# An antibody Fv against a Paenibacillus cytochrome

The surface this antibody covers is a patch of helix and loop, mixing charged side chains with exposed backbone. It belongs to a C-type cytochrome from an unclassified Paenibacillus, and the sequence may be one domain of the protein.

Target: MKAALKTASAALLLALLAGCGSGGERGATAIEGPEQAVKLYKQSCISCHGTDLKGRMGPDTDLHDVGARLSEPEIQRQIEQGGDSMPAFGERLTADEIRVLSSWLSGLGKSE

Starting design: VH: QVQLQQSGTELKKPGASVKISCKATGYTITDYFMEWIKQRPGHGLEWIGEIYAEFGVTNYNENFKGKATFTANTSSNTVYMQLSSLTSEDSAVYYCAREGGRNYFDYWGQGTLVTVSA VL: DIVMTQSQKFMSTSVGDRVSVTCKASQNISSYLAWYQEKPGQSPKTLIYSASKRFSGVPDRFTGSASGTDFTLTITNVQSEDLAEYFCQQGYSFPLTFGGGTKLEIK

Predicted complex (target, then binder):
Amino acid sequence: MKAALKTASAALLLALLAGCGSGGERGATAIEGPEQAVKLYKQSCISCHGTDLKGRMGPDTDLHDVGARLSEPEIQRQIEQGGDSMPAFGERLTADEIRVLSSWLSGLGKSE
Amino acid sequence: QVQLQQSGTELKKPGASVKISCKATGYTITDYFMEWIKQRPGHGLEWIGEIYAEFGVTNYNENFKGKATFTANTSSNTVYMQLSSLTSEDSAVYYCAREGGRNYFDYWGQGTLVTVSA
Amino acid sequence: DIVMTQSQKFMSTSVGDRVSVTCKASQNISSYLAWYQEKPGQSPKTLIYSASKRFSGVPDRFTGSASGTDFTLTITNVQSEDLAEYFCQQGYSFPLTFGGGTKLEIK
């Protein structure tokens, strides 16, 4: 049978945690991802897509859940060819660099 | 607790320059854009521009190109704005503010009054 | 540049009232609209972002809404400490731009 009796101290800790709530949409955390992908993003993409990946140039620049909307090859093509207001990166970044970005971005918005 | 502490009031003569500091506590400036805003009585609020400190990425309002220059010192967690060739039109309160995502400003400095008079 | 227009420069109200501050964008800005409060002698404070989302610590009596390019900050149960100037700001495109402000007087 379960050892449910050992959780009695959790109620006191919850009272203490109630005083530590913080608000705001954006957390204080850095961009999470593979080191090379995050570096490439910060150097080439961050001015338009933001430090929180939620976009700075209208809703079409929001990347926070892009992996739920686009496949990895679709993201790769978008980075290579660009779009309406997004420049093409096919001649600015190597194929490997674009692959590193698209692999990381394709995971955004997916459940673990 | 996020705080932006700006340098104190500046009294300057026309033609001089001034450098305003904005020291951040409670977060690392390499994680956010820092914005600069001018408030002049009768002219409302004007966005001057921004800096992403880690790589020195800047974006200036066209009206302030040649007037304002942004720099950062990541080891002191501080961003700077220099205003050059000061005129009476530069007399204002200047704010730094942190970009909160999607181009709004979440935390503001207390402001720095710059007065330019002969 | 996107022009943000706050057509009323001054408004007067009483404690307990409901008041609406309006802001009009010169083009579609989606929900990229924020509201700031500047009390006399203080720096601006963030009230609303993304048109309708309340920033941390902002009382429930402040509400943002949008209809097309028309944006509204509504203050219910107005308090004496709500004496301030209110600014809208668009975040849709650079340069970022502010409305001219609305000064709210509490009687």

Every structure and outcome here is a prediction, with no binding experiment behind it. Numbering runs sequentially along each chain. Binder residues are marked heavy or light, and unmarked residues are the target's. Each mutant is made from the incumbent, the best design so far, and compared with it.

## The heavy-chain aromatics and their surroundings

What happens with heavy Y32E, light S30D and light S56A? The tyrosine rests on R26 and hydrogen-bonds to the G27 backbone, while the serines lie against P59 and G23, respectively.

Prediction: the mutant scores above the start and becomes the incumbent. Heavy E32 forms a salt bridge with R26 and a hydrogen bond to T51, and heavy E99 also pairs with R26. Light A56 bonds to G23 backbone to backbone, while light D30 only grazes P59. Charge pairing may help, but the substitutions share the credit.

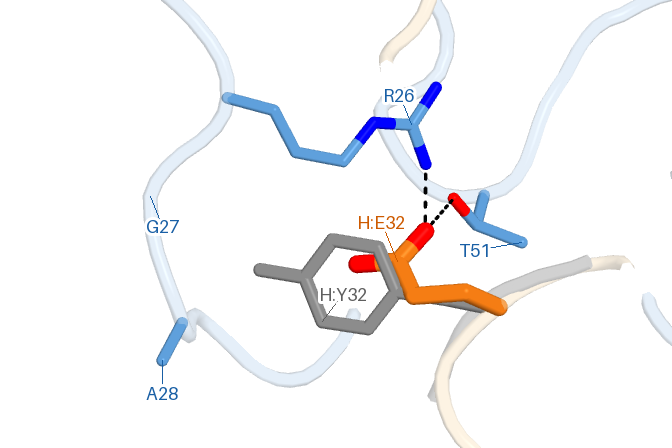
Heavy Y32E beside R26, G27, A28 and T51, with the old side chain gray, the new one orange and the target's residues blue. The close-ups each come from a single predicted structure, whose polar contacts are dashed; some don't hold up in repeat predictions, and the text doesn't count them.

How do heavy F33N, Y52F and R102V fare together? Heavy F33 packs against I46, S47, T51 and R56, heavy Y52 against K42, I46 and T51, and heavy R102 pairs with D62.

Prediction: far below the incumbent. No reliable pose emerges. Losing the ring at heavy 33 may matter, but a hydroxyl and a charge disappear with it.

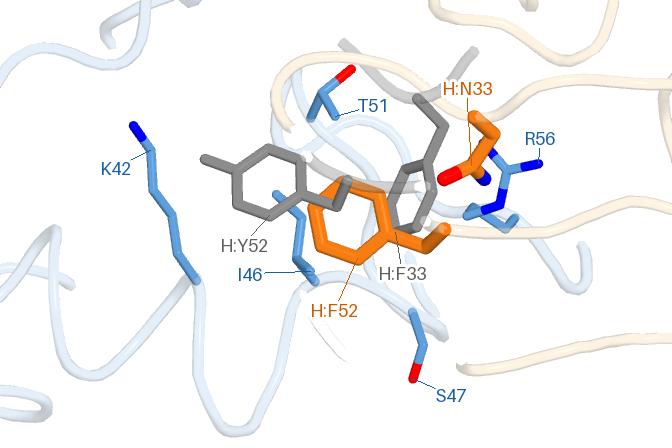
Heavy F33N and Y52F near K42, I46, S47, T51 and R56.

What about heavy F33L alone, which puts a branched hydrophobe where the ring meets I46, S47, T51 and R56?

Prediction: it scores below the incumbent. Leucine keeps only the packing on R56, and heavy Y52 loses T51. Hydrophobicity seems insufficient without the ring's breadth.

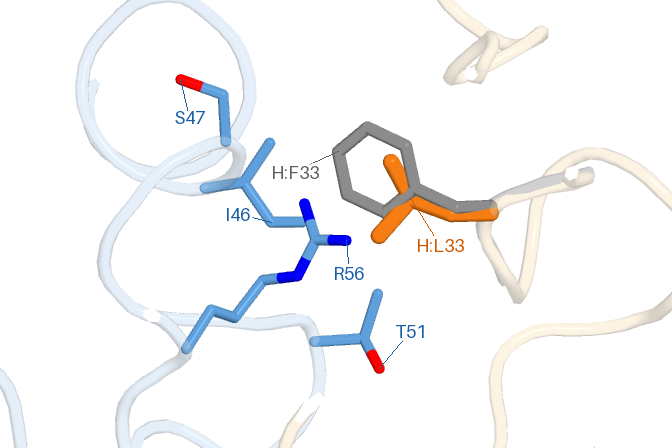
Heavy F33L with I46, S47, T51 and R56.

Where does heavy F33A land when joined by heavy F55N and light Y49I? Besides the heavy F33 patch, this involves heavy F55 on K39, K42 and Q43, and light Y49 on G24 and E25.

Prediction: far below, with no dependable placement on the target. Stripping several aromatic rings probably removes too much packing surface, though their shares cannot be separated.

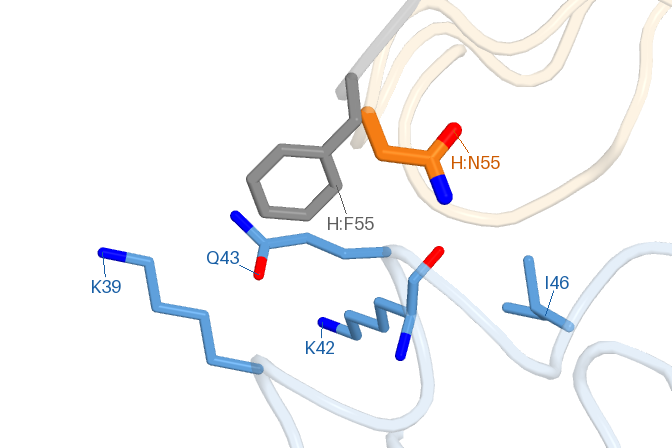
Heavy F55N, laid onto the earlier design's pose, with K39, K42, Q43 and I46.

## Where heavy and light loops meet the target

What follows from heavy R102Q, light F55H and light A56S? The arginine pairs with D62, light F55 covers G23 and G24, and light A56 touches and bonds to G23.

Prediction: the mutant scores level with the incumbent, which stays. Heavy Q102 brushes K54 and G55, neither new light residue holds a steady contact, and light Y49 and light K53 let go of E25. Such losses at no evident cost suggest that this edge contributes little.

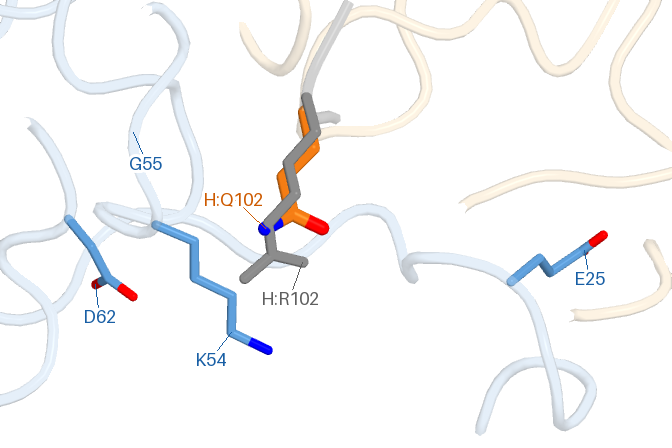
Heavy R102Q among E25, K54, G55 and D62.

How does the interface take heavy F55V, heavy Y104E and light Y32W? Heavy F55 lies on K39, K42 and Q43, heavy Y104 skims G24 and E25, and light Y32 rests on G58 and P59.

Prediction: about even, so nothing is kept. The tryptophan spreads over G55, R56, G58 and P59, while the valine hardly reaches K42 and Q43. Heavy E104 pairs with R26 as heavy E32 and E99 lose it, so gains and losses may cancel.

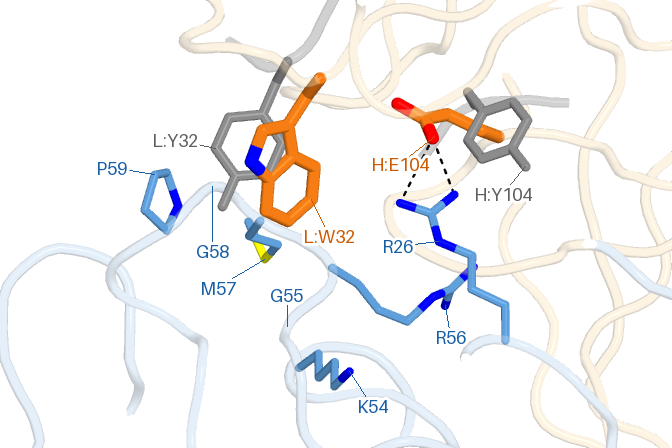
Light Y32W and heavy Y104E with R26 and the stretch from K54 to P59.

What does heavy F33T do by itself, offering a small polar side chain to the ring's partners I46, S47, T51 and R56?

Prediction: the score falls far below the incumbent's. Threonine makes only glancing contact with T51 and R56, and light Y49 picks up G23. Together with leucine, this suggests that the site needs a broad, flat side chain.

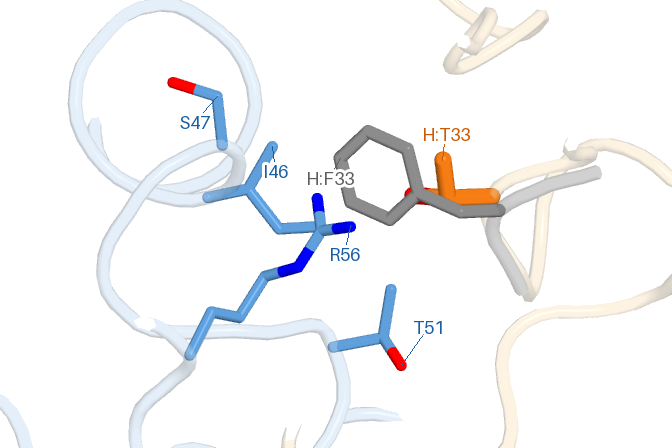
Heavy F33T facing I46, S47, T51 and R56.

What comes of light D30N, Y49L and G91H? Light D30 grazes P59, light Y49 packs against G24 and E25, and light G91 just reaches R56.

Prediction: little different, and the incumbent stands. Leucine retains E25, the other two positions remain marginal, and heavy E99 loses its bridge to R26. The ring at light 49 appears dispensable in this combination.

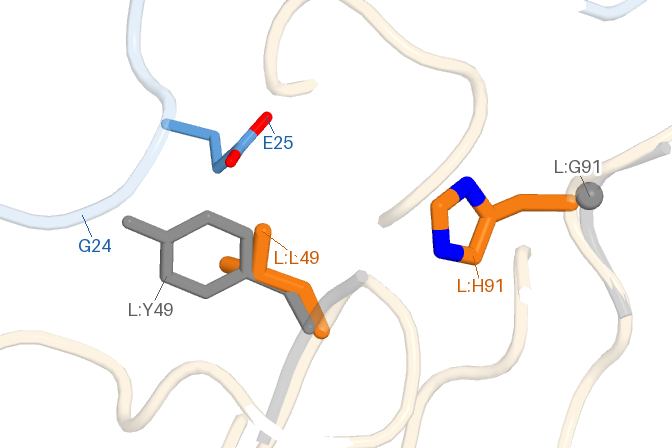
Light Y49L and G91H, with G24 and E25 drawn.

And if light Y49L comes with heavy Y52W and G100W? Light Y49 covers G24 and E25, heavy Y52 sits on K42, I46 and T51, and heavy G100 lightly touches R26.

Prediction: this one scores far below, and its pose is uncertain. Since the leucine was tolerated in the previous mutant, crowding by one or both tryptophans is the likelier cause.

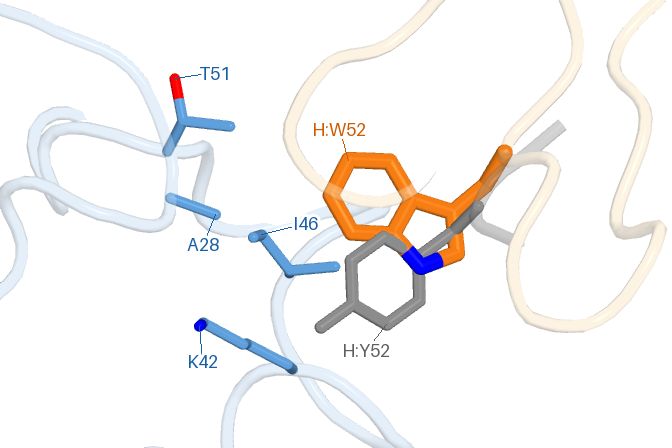
Heavy Y52W near A28, K42, I46 and T51.

What is the effect of heavy E32Q, heavy N103K and light F94I? Heavy E32 engages R26 and T51, heavy N103 packs on R56 and bonds to its side chain and backbone, and light F94 leans on M57.

Prediction: far below the incumbent, without a trustworthy pose. A lysine beside R56 could disrupt hydrogen bonds and repel the arginine, although the other substitutions may contribute.

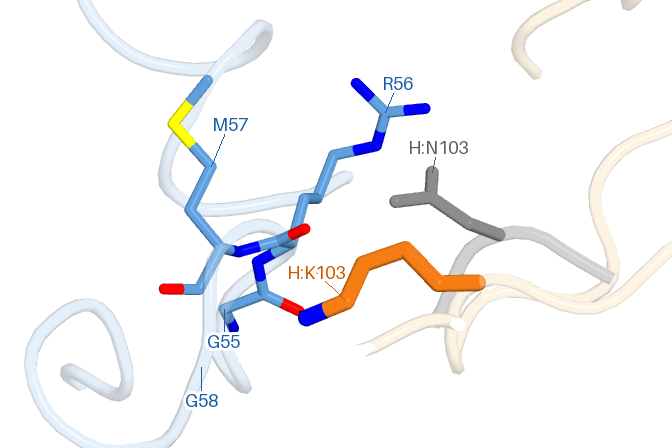
Heavy N103K beside G55, R56, M57 and G58.

## CDR-H2 and the light-chain contacts

Which way do heavy V57F, light Y49F and light F94Y move the score? The valine skims K42, Q43 and S47, light Y49 covers G24 and E25, and light F94 meets M57.

Prediction: the mutant scores below the incumbent. Heavy F57 packs on Q43, light F49 keeps its partners, light Y94 bonds to R56, and light Y32 bonds to the G58 backbone. However, heavy Y52 loses K42 and T51, and heavy F55 loses K39. The added ring may displace its neighbours.

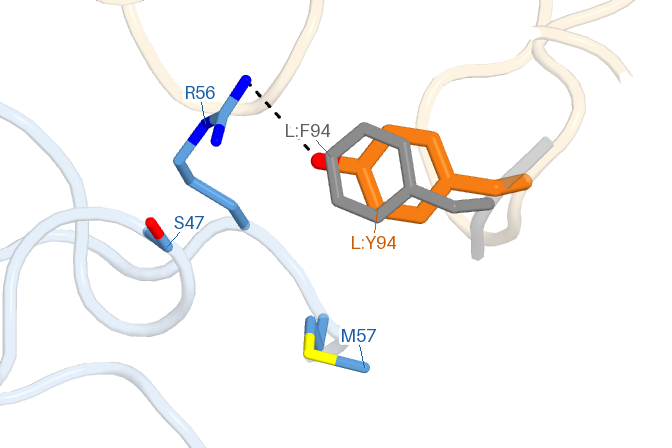
Light F94Y with S47, R56 and M57.

How do heavy V57T, heavy N103G and light K53Y compare? The valine is barely in touch with K42, Q43 and S47, the asparagine holds R56, and the lysine pairs with E25.

Prediction: below the incumbent. Threonine just brushes S47, neither glycine nor tyrosine makes a lasting contact, and heavy R102 sits near the like-charged K54. The light K53 bridge vanished earlier without evident cost, so losing the hold on R56 is the stronger suspect.

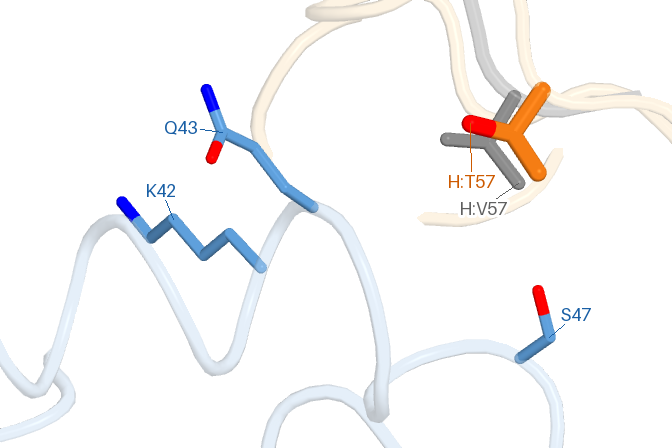
Heavy V57T near K42, Q43 and S47.

What changes with heavy E54D, which shortens the acid paired with K42?

Prediction: it scores on a par with the incumbent and is not kept. Aspartate preserves the salt bridge, probably because the flexible lysine accommodates either length.

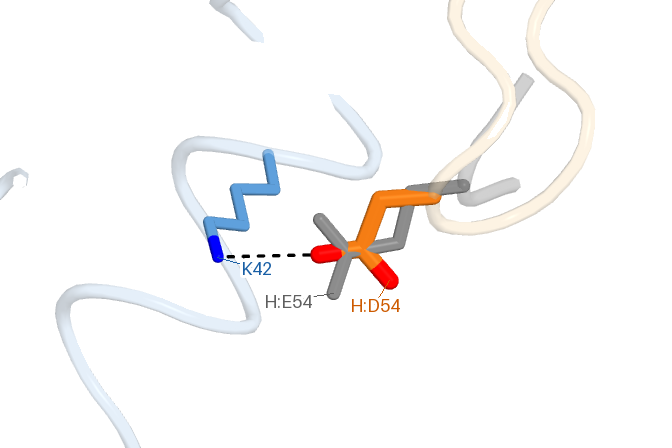
Heavy E54D opposite K42.

## Position 32 on each chain

What results from light Y32Q, which puts an amide in place of the ring on G58 and P59?

Prediction: the mutant scores above the incumbent and replaces it. Glutamine hydrogen-bonds to the backbone of R56 and G58, and light Y92 gains packing on M57. This loop seems to reward backbone bonding, whereas tryptophan's wider coverage brought no net gain in its combination.

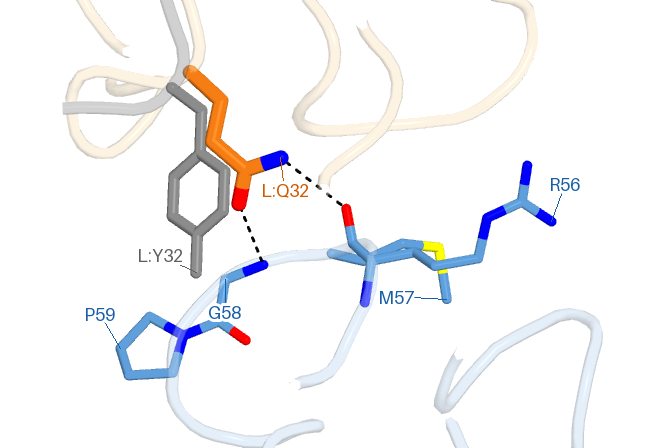
Light Y32Q along R56, M57, G58 and P59.

What of heavy E32Y, heavy G101Q and light D30S, two of which restore starting residues? In this incumbent, heavy E32 bonds only to T51, heavy G101 has no stable contact, and light D30 grazes G58 and P59.

Prediction: it scores above, and all three substitutions are kept. Heavy Q101 bonds to T51 and the R26 backbone and packs on D52, which now pairs with heavy R102. Heavy Y32 bonds to the E25 backbone and rests on G27, while light S30 remains marginal. The glutamine plausibly fills an unused polar site, though it is never tested alone.

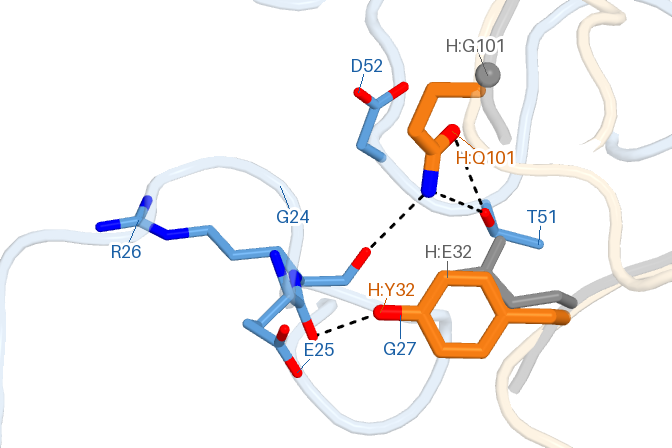
Heavy E32Y and G101Q with G24, E25, R26, G27, T51 and D52.

## The whole interface

This last mutant is the best overall, scoring far above the start with a confidently predicted interface. Its net substitutions are heavy G101Q, light Y32Q and light S56A.

Final design: VH: QVQLQQSGTELKKPGASVKISCKATGYTITDYFMEWIKQRPGHGLEWIGEIYAEFGVTNYNENFKGKATFTANTSSNTVYMQLSSLTSEDSAVYYCAREGQRNYFDYWGQGTLVTVSA VL: DIVMTQSQKFMSTSVGDRVSVTCKASQNISSQLAWYQEKPGQSPKTLIYSASKRFAGVPDRFTGSASGTDFTLTITNVQSEDLAEYFCQQGYSFPLTFGGGTKLEIK

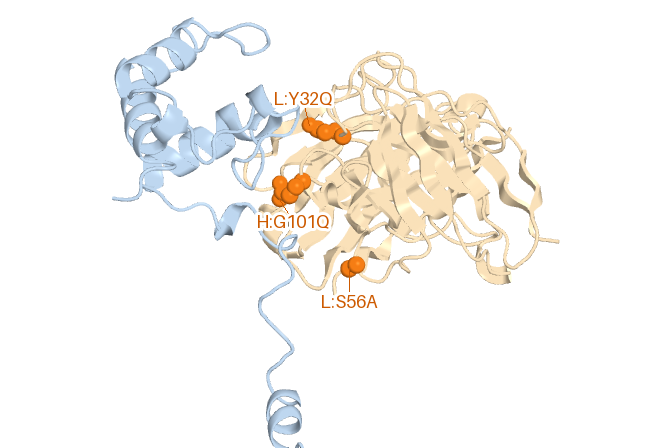
The final complex, target pale blue and binder pale orange, with side chains that differ from the start as orange spheres.

What does this target want? The predictions favor phenylalanine at heavy 33, spanning I46, S47, T51 and R56. They keep R56 surrounded by the acids heavy E35, E50 and E99 and the amide of heavy N103, although those acids are never substituted. Around K42, they retain aromatic packing from heavy Y52 and F55 and accept either acid at heavy 54.

Along the target's loops, the predictions favor glutamine at light 32 and, with less direct evidence, at heavy 101, both bonding to exposed backbone. Light 30 and the edge near G23 appear tolerant. They argue most clearly against shrinking heavy F33. From combined substitutions only, they also caution against lysine or glycine at heavy 103 and extra bulk at heavy 52, 57 or 100.